The target is a methyltransferase type 11 domain-containing protein from a Candidatus Acetothermia bacterium, and the sequence used may be just one domain of it.

Target sequence: MSYYGRASARLYSLLIDPLLRKLRERITSLCIAEGVTAALDIACATGAQCRSLHSAGIRSTGIDLAPEMIAAARRISPPEIEYLIGSALELPFPDGTFPGAILSLCLHEHPFIEQDRMVAEAVRVTRPGGAVIVAEYSPPRRPRPEWWLINAIERVAGKEHFRNFRKFVRAGGIVRFEPLLPSIGRRVPIFGGGVTILVARVPKRAA

The site consists mostly of strands and loops, with one helical residue. The binder is a 113-residue nanobody, and both chains are numbered sequentially, without an antibody numbering scheme.

Starting design: DVQLQASGGGSVQAGGSLRLSCVASQNVSSFAYMGWYRQVPGSQRERVALIVGRSTDYAGSVEGRFTISRDNAKNSIYLQMNNLKPEDSAVYYCRAFKYGDYWGQGTQVTVSS

The target presents nonpolar surface at A38, L84, P92, F93 and F98, positive charges at R59, R74 and R127, and a negative charge at E82. The starting design meets it with all three CDR loops and some framework. Every structure and outcome here comes from computational prediction, and none is measured. Each mutant is built on and compared with the incumbent, the best design so far.

## Mutant 1: positions 29, 30, 57 and 97

The binder edits are S to P at position 29, S to G at 30, D to I at 57 and F to H at 97. Both serines graze target P94, D57 forms a salt bridge with target R74, and F97 rests against target A38 and F98.

The takeaway is that predicted binding deteriorates sharply, and the starting design stays. No reliable pose emerges. Losing a charge pair and a nonpolar contact together is a plausible cause, but no single edit can be blamed.

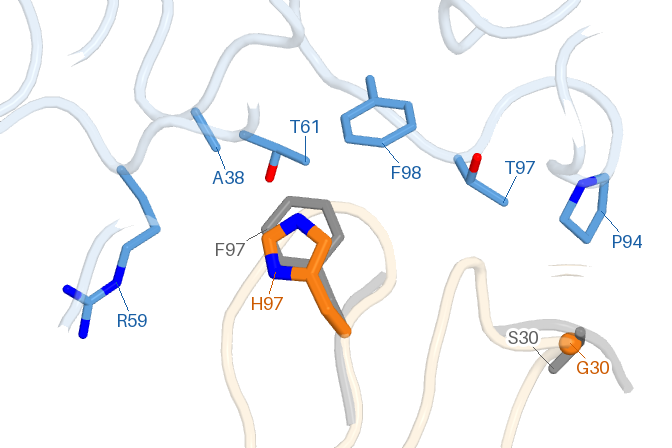
F to H at 97 and S to G at 30 are overlaid on the earlier pose near target A38, P94 and F98, with old side chains gray, new ones orange and target residues blue. In every panel, a dashed line is a polar contact in that particular model; the text goes by what most predictions agree on, which may be fewer bonds.

## Mutant 2: positions 32, 98, 99 and 100

The edits are A to G at position 32, K to R at 98, Y to D at 99 and G to E at 100. In CDR1, A32 lies against target F93 and F98. In CDR3, K98 brushes target T97 and G100 has no steady partner, while Y99 contacts target T97 and R127 and hydrogen-bonds to the backbone of G96 and T97.

One would expect this mutant to bind more tightly, and it becomes the incumbent. D99 keeps the backbone bond to target T97, touches P99 and forms a salt bridge with R127. G32 and R98 only skim the surface, E100 stays free, and binder F97 gains contact with target T97. The new charge pair is the likeliest explanation, though it is not tested alone.

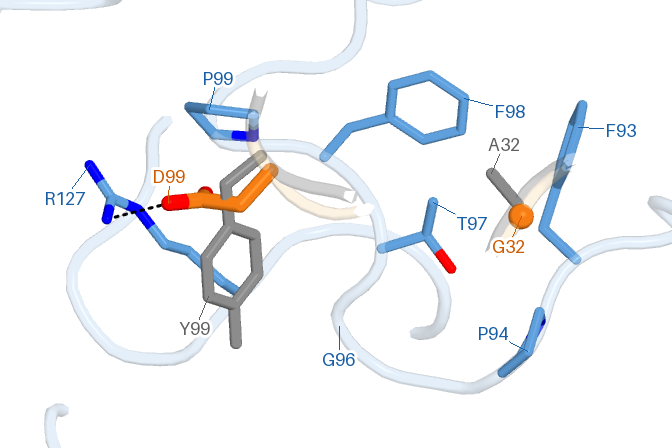
Y to D at 99 and A to G at 32 are shown with target F93, T97, F98, P99 and R127.

## Mutant 3: positions 28, 30, 32 and 99

The edits are V to I at position 28, S to N at 30, G to A at 32 and D to G at 99. V28 has no steady contact, S30 and G32 lightly touch the target loop around P94, and D99 pairs with target R127.

Together they seem to diminish predicted affinity greatly and are dropped. I28 and N30 add little, and A32 regains target F93 and F98. G99 keeps the backbone bond but loses the salt bridge, and binder F97 loses target T97. This again suggests that the aspartate matters, without isolating it.

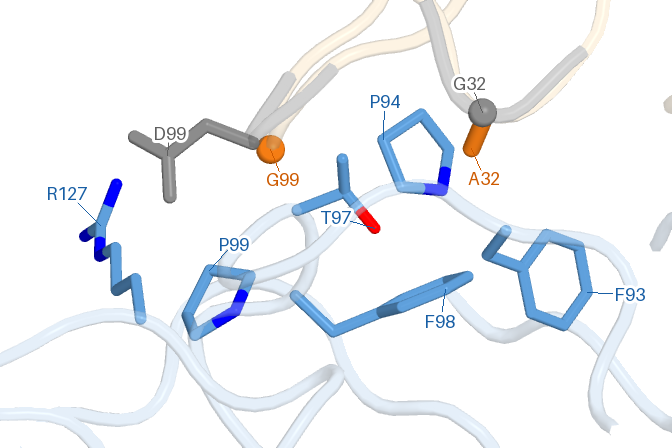
D to G at 99 and G to A at 32 are shown with target F93, T97, F98 and R127.

## Mutant 4: position 97

The edit is F to N at position 97, where the CDR3 ring sits among target A38, R59, T97 and F98.

The modelled result is much weaker binding, so F97 stays. The mutant cannot be placed with confidence. A small polar amide probably cannot replace the broad nonpolar surface of the ring.

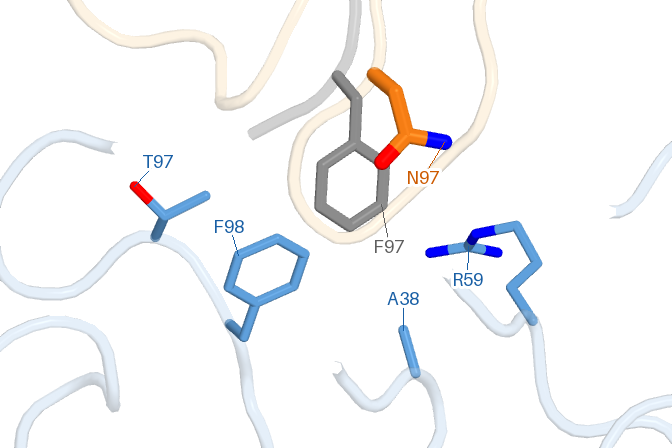
F to N at 97 is shown with target A38, R59, T97 and F98.

## Mutant 5: position 101

The edit is D to T at position 101, removing the CDR3 carboxylate that pairs with target R59.

One would expect far weaker binding than the incumbent's, and D101 stays. Threonine still touches and hydrogen-bonds to target R59, and binder R47 gains contact with target R74. A neutral hydrogen bond appears to be a poor substitute for the charge pair.

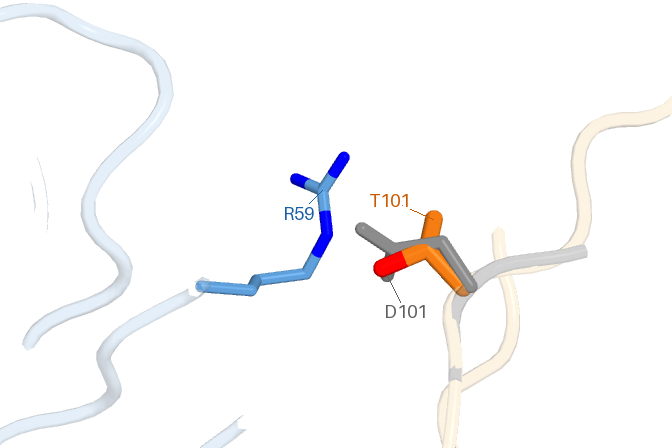
D to T at 101 is shown with target R59.

## Mutant 6: position 31

The edit is F to W at position 31, a CDR1 residue that only grazes target P94.

The larger ring seems to reduce computed affinity greatly and is not kept. W31 remains marginal. Binder R95 and R98 gain hydrogen bonds to the target, while binder Y33 loses contact with target L84. These mixed changes do not clearly explain so large a loss.

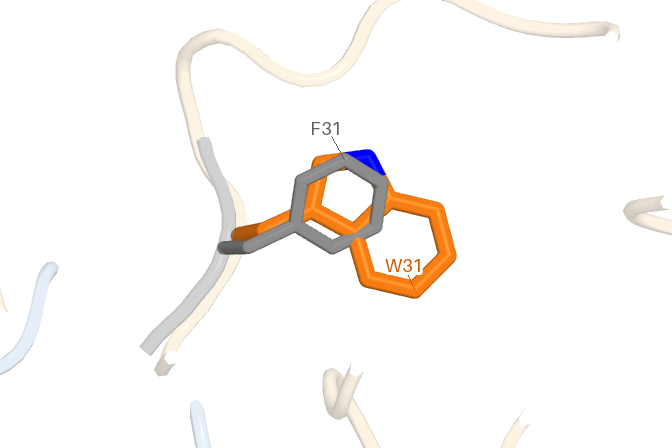
F to W at 31 is shown, with no target residue near enough to draw.

## Mutant 7: position 57

The edit is D to N at position 57, the CDR2 salt-bridge partner of target R74.

The takeaway is a steep fall in predicted binding, so D57 stays. Asparagine hydrogen-bonds to target R74, and binder Y33 loses target L84. Since the two side chains are nearly the same shape, the missing charge is the likely cause.

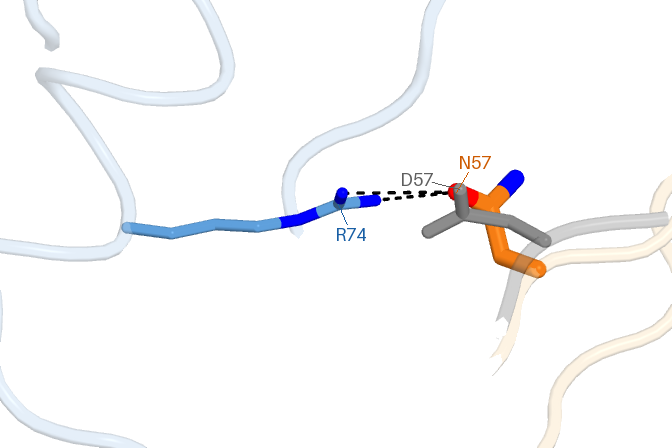
D to N at 57 is shown with target R74.

## Mutant 8: position 95

The edit is R to S at position 95. This CDR3 arginine pairs with target E82 but also lies near the like charge of target R59.

One would expect this mutant to bind about as tightly as the incumbent, which stays. Serine makes no steady contact, and binder Y33 picks up target F93. Losing an attraction and a repulsion together may roughly cancel.

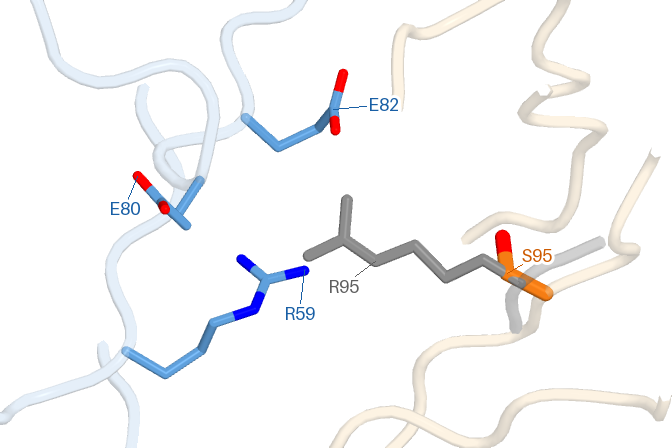
R to S at 95 is shown with target R59, E80 and E82.

## Mutant 9: position 50

The edit is L to N at position 50, where the CDR2 leucine leans on target E82.

It seems to leave predicted affinity intact and is not carried forward. N50 hydrogen-bonds to target E82, binder R47 meets target R74, and binder R95 bonds to the backbone of target E80. Polar contact may compensate for the lost packing.

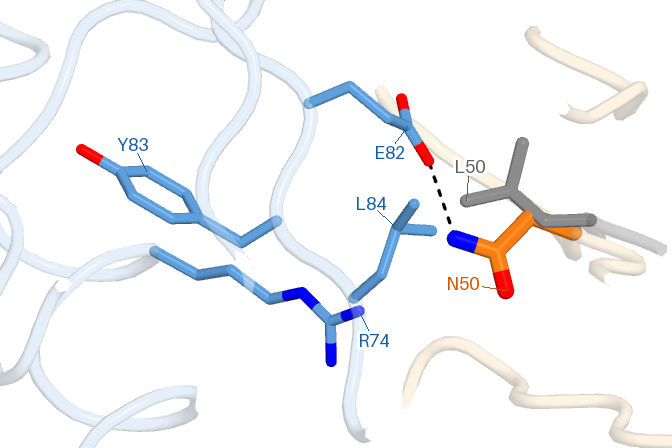
L to N at 50 is shown with target R74, E82, Y83 and L84.

## Mutant 10: positions 29, 32, 33 and 95

The edits are S to R at position 29, G to F at 32, Y to N at 33 and R to E at 95. S29 and G32 skim the target loop around P94. Y33 hydrogen-bonds to target T61 and lies against E82 and L84, and R95 pairs with target E82.

Here predicted binding deteriorates severely, and the set is dropped. There is no dependable pose. Crowding at 32, loss of the ring at 33 and an acid facing target E82 could each contribute.

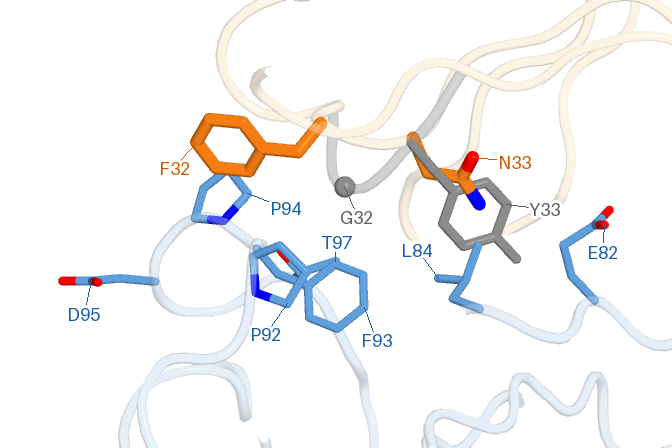
Y to N at 33 and G to F at 32 are overlaid on the earlier pose near target E82, L84, F93 and P94.

## Mutant 11: position 52

The edit is V to Y at position 52, where the CDR2 valine contacts target L84, P92 and F93.

One would expect tighter binding, and this mutant becomes the incumbent. Tyrosine keeps target L84 and P92, gives up F93 and hydrogen-bonds to the backbone of I85. Binder R47 also settles against target R74. The gain plausibly comes from a side chain that covers nonpolar surface while reaching a polar backbone group.

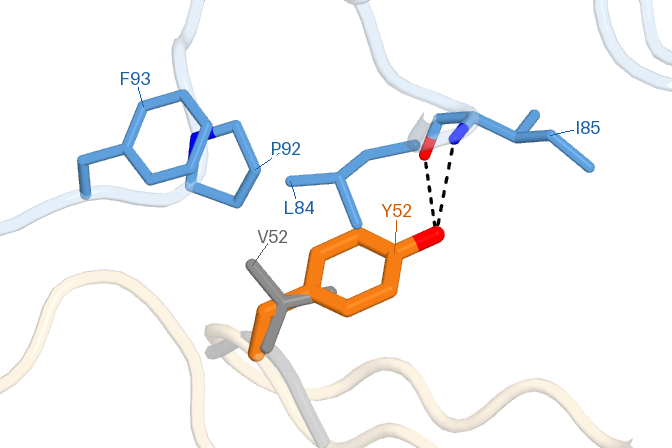
V to Y at 52 is shown with target L84, I85, P92 and F93.

## Mutant 12: position 52

The edit is Y to I at position 52, replacing the residue that touches target L84 and P92 and bonds to I85.

Isoleucine seems to diminish modelled affinity, so Y52 stays. It restores the valine's contacts, including target F93, but lacks the hydrogen bond, and binder R47 no longer rests on target R74. Nonpolar contact alone apparently offers less here.

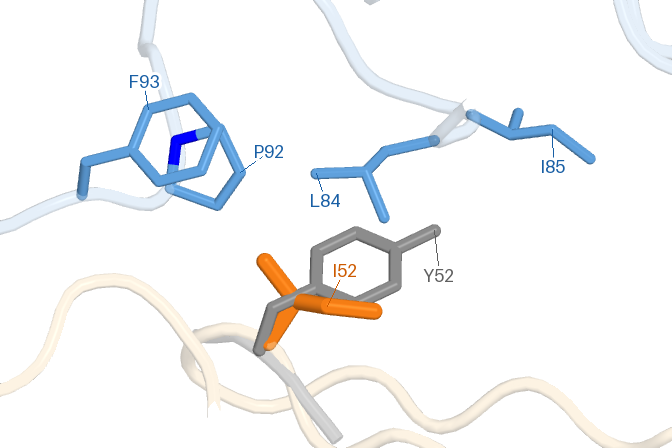
Y to I at 52 is shown with target L84, I85, P92 and F93.

## Mutant 13: position 30

The edit is S to R at position 30, a CDR1 residue in glancing contact with target P94.

The takeaway is that predicted binding improves, making this the incumbent. R30 itself still only brushes target P94. Binder R98, however, now lies against target T97 and hydrogen-bonds to the backbone of D95 and G96, while binder D99 loses target P99. The benefit may be indirect, and the contacts do not show how it arises.

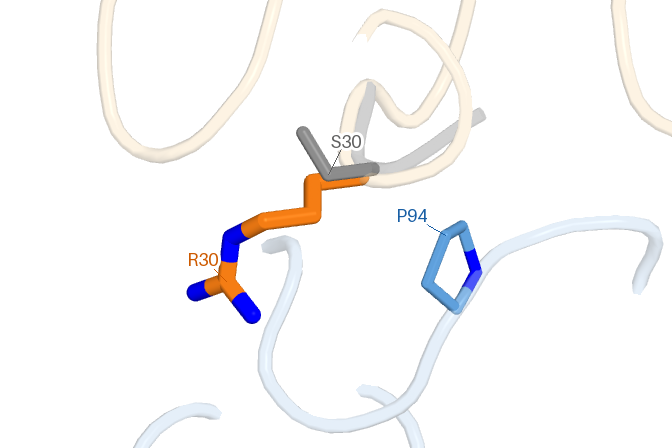
S to R at 30 is shown with target P94.

## Mutant 14: position 32

The edit is G to T at position 32, where glycine lightly touches target P92, F93, P94 and T97.

One would expect much weaker binding, and G32 stays. No trustworthy pose is found. Alanine fits here in the starting design, so a larger, branched side chain may crowd the target loop or distort CDR1.

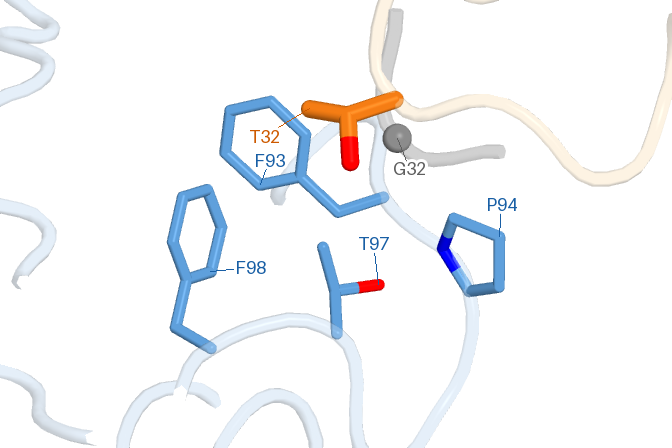
G to T at 32 is shown with target F93, P94, T97 and F98.

## Mutant 15: positions 32, 33, 52 and 101

The edits are G to L at position 32, Y to I at 33, Y to L at 52 and D to Q at 101. G32 skims the target loop, Y33 hydrogen-bonds to target R59 and T61, Y52 bonds to target I85, and D101 pairs with target R59.

The combination seems to cut predicted affinity drastically and is discarded. The binder has no confident placement. Added bulk at 32 and the loss of both tyrosines and a charge are all suspects, and their effects cannot be separated.

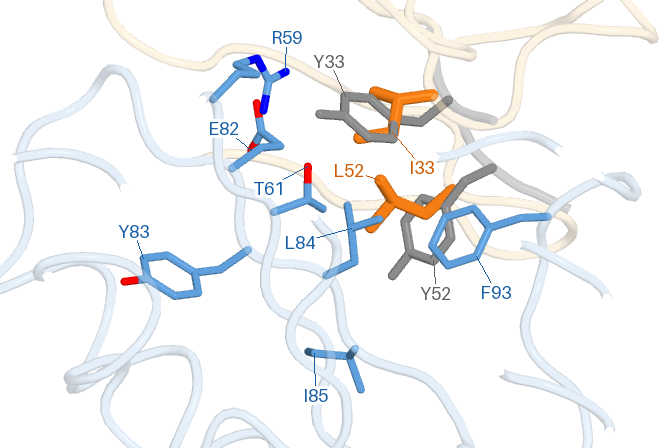
Y to I at 33 and Y to L at 52 are overlaid on the earlier pose near target R59, T61, E82, L84 and I85.

## Mutant 16: positions 29, 31, 32 and 95

The edits are S to K at position 29, F to L at 31, G to S at 32 and R to N at 95. The three CDR1 residues graze target P94, and R95 pairs with target E82.

The computed outcome is far poorer binding, and the incumbent stands. Without a reliable pose, the cause is uncertain. Because position 95 tolerates serine, a change in CDR1 shape is a reasonable guess.

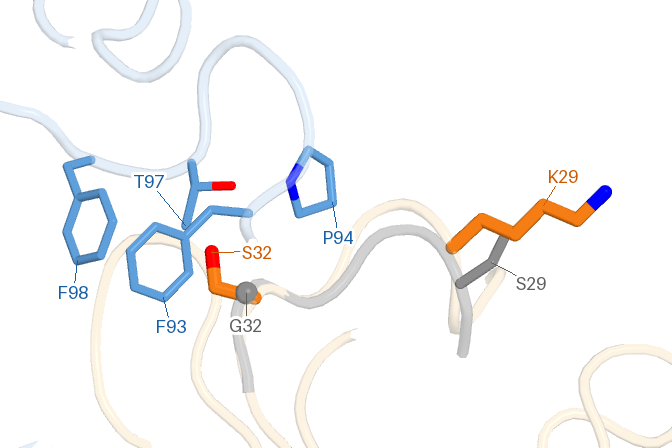
G to S at 32 and S to K at 29 are overlaid on the earlier pose near target F93, P94, T97 and F98.

## Mutant 17: position 50

The edit is L to I at position 50, swapping the leucine against target E82 for its isomer.

One would expect this mutant to bind far more weakly, so L50 stays. No convincing pose results. Leucine and the tolerated asparagine both branch at the gamma carbon, whereas isoleucine branches nearer the backbone, so shape may matter more than hydrophobicity.

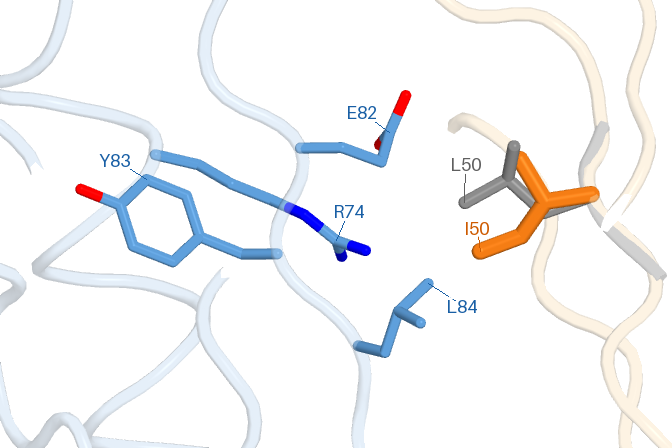
L to I at 50 is overlaid on the earlier pose near target R74, E82, Y83 and L84.

## Mutant 18: position 50

The edit is L to A at position 50, shortening the side chain that meets target E82.

Alanine seems to lower predicted affinity greatly and is not kept. The pose is again unresolved. A methyl group is probably too short to fill the space that leucine or asparagine occupies, although asparagine is tested on an earlier incumbent.

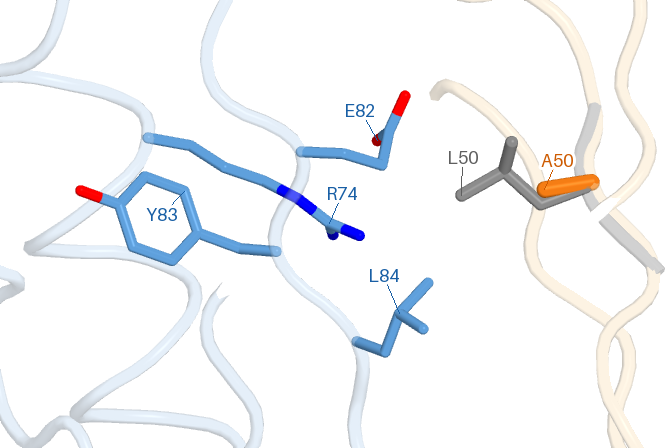
L to A at 50 is overlaid on the earlier pose near target R74, E82, Y83 and L84.

## The resulting design

The best design is mutant 13, predicted to bind far better than the start and with a confidently modelled interface. It carries S to R at position 30, A to G at 32, V to Y at 52, K to R at 98, Y to D at 99 and G to E at 100.

Final design: DVQLQASGGGSVQAGGSLRLSCVASQNVSRFGYMGWYRQVPGSQRERVALIYGRSTDYAGSVEGRFTISRDNAKNSIYLQMNNLKPEDSAVYYCRAFRDEDYWGQGTQVTVSS

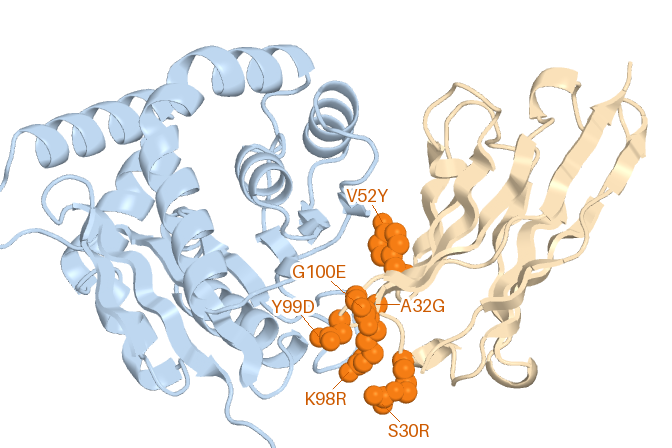
The whole final complex is shown with the target pale blue, the binder pale orange and side chains that differ from the start as orange spheres.

## What the target wants

The predictions favor an acid facing each of three target arginines: binder D57 with R74, D101 with R59, and D99 with R127. Neutral replacements at 57 and 101 fare much worse even when they hydrogen-bond, while the case for D99 rests on combined edits.

They also favor binder F97 against target A38 and F98, and a tyrosine at 52 that covers target L84 and P92 and bonds to the I85 backbone. Binder Y33 is well connected and looks worth keeping, though it is never edited alone. Position 50 accepts leucine or asparagine, arginine at 30 helps for unclear reasons, and the salt bridge at 95 appears dispensable.

The predictions argue against isoleucine or alanine at 50, tryptophan at 31 and threonine at 32, where glycine is the safest choice. Light contact with the target does not make a CDR1 position free to change.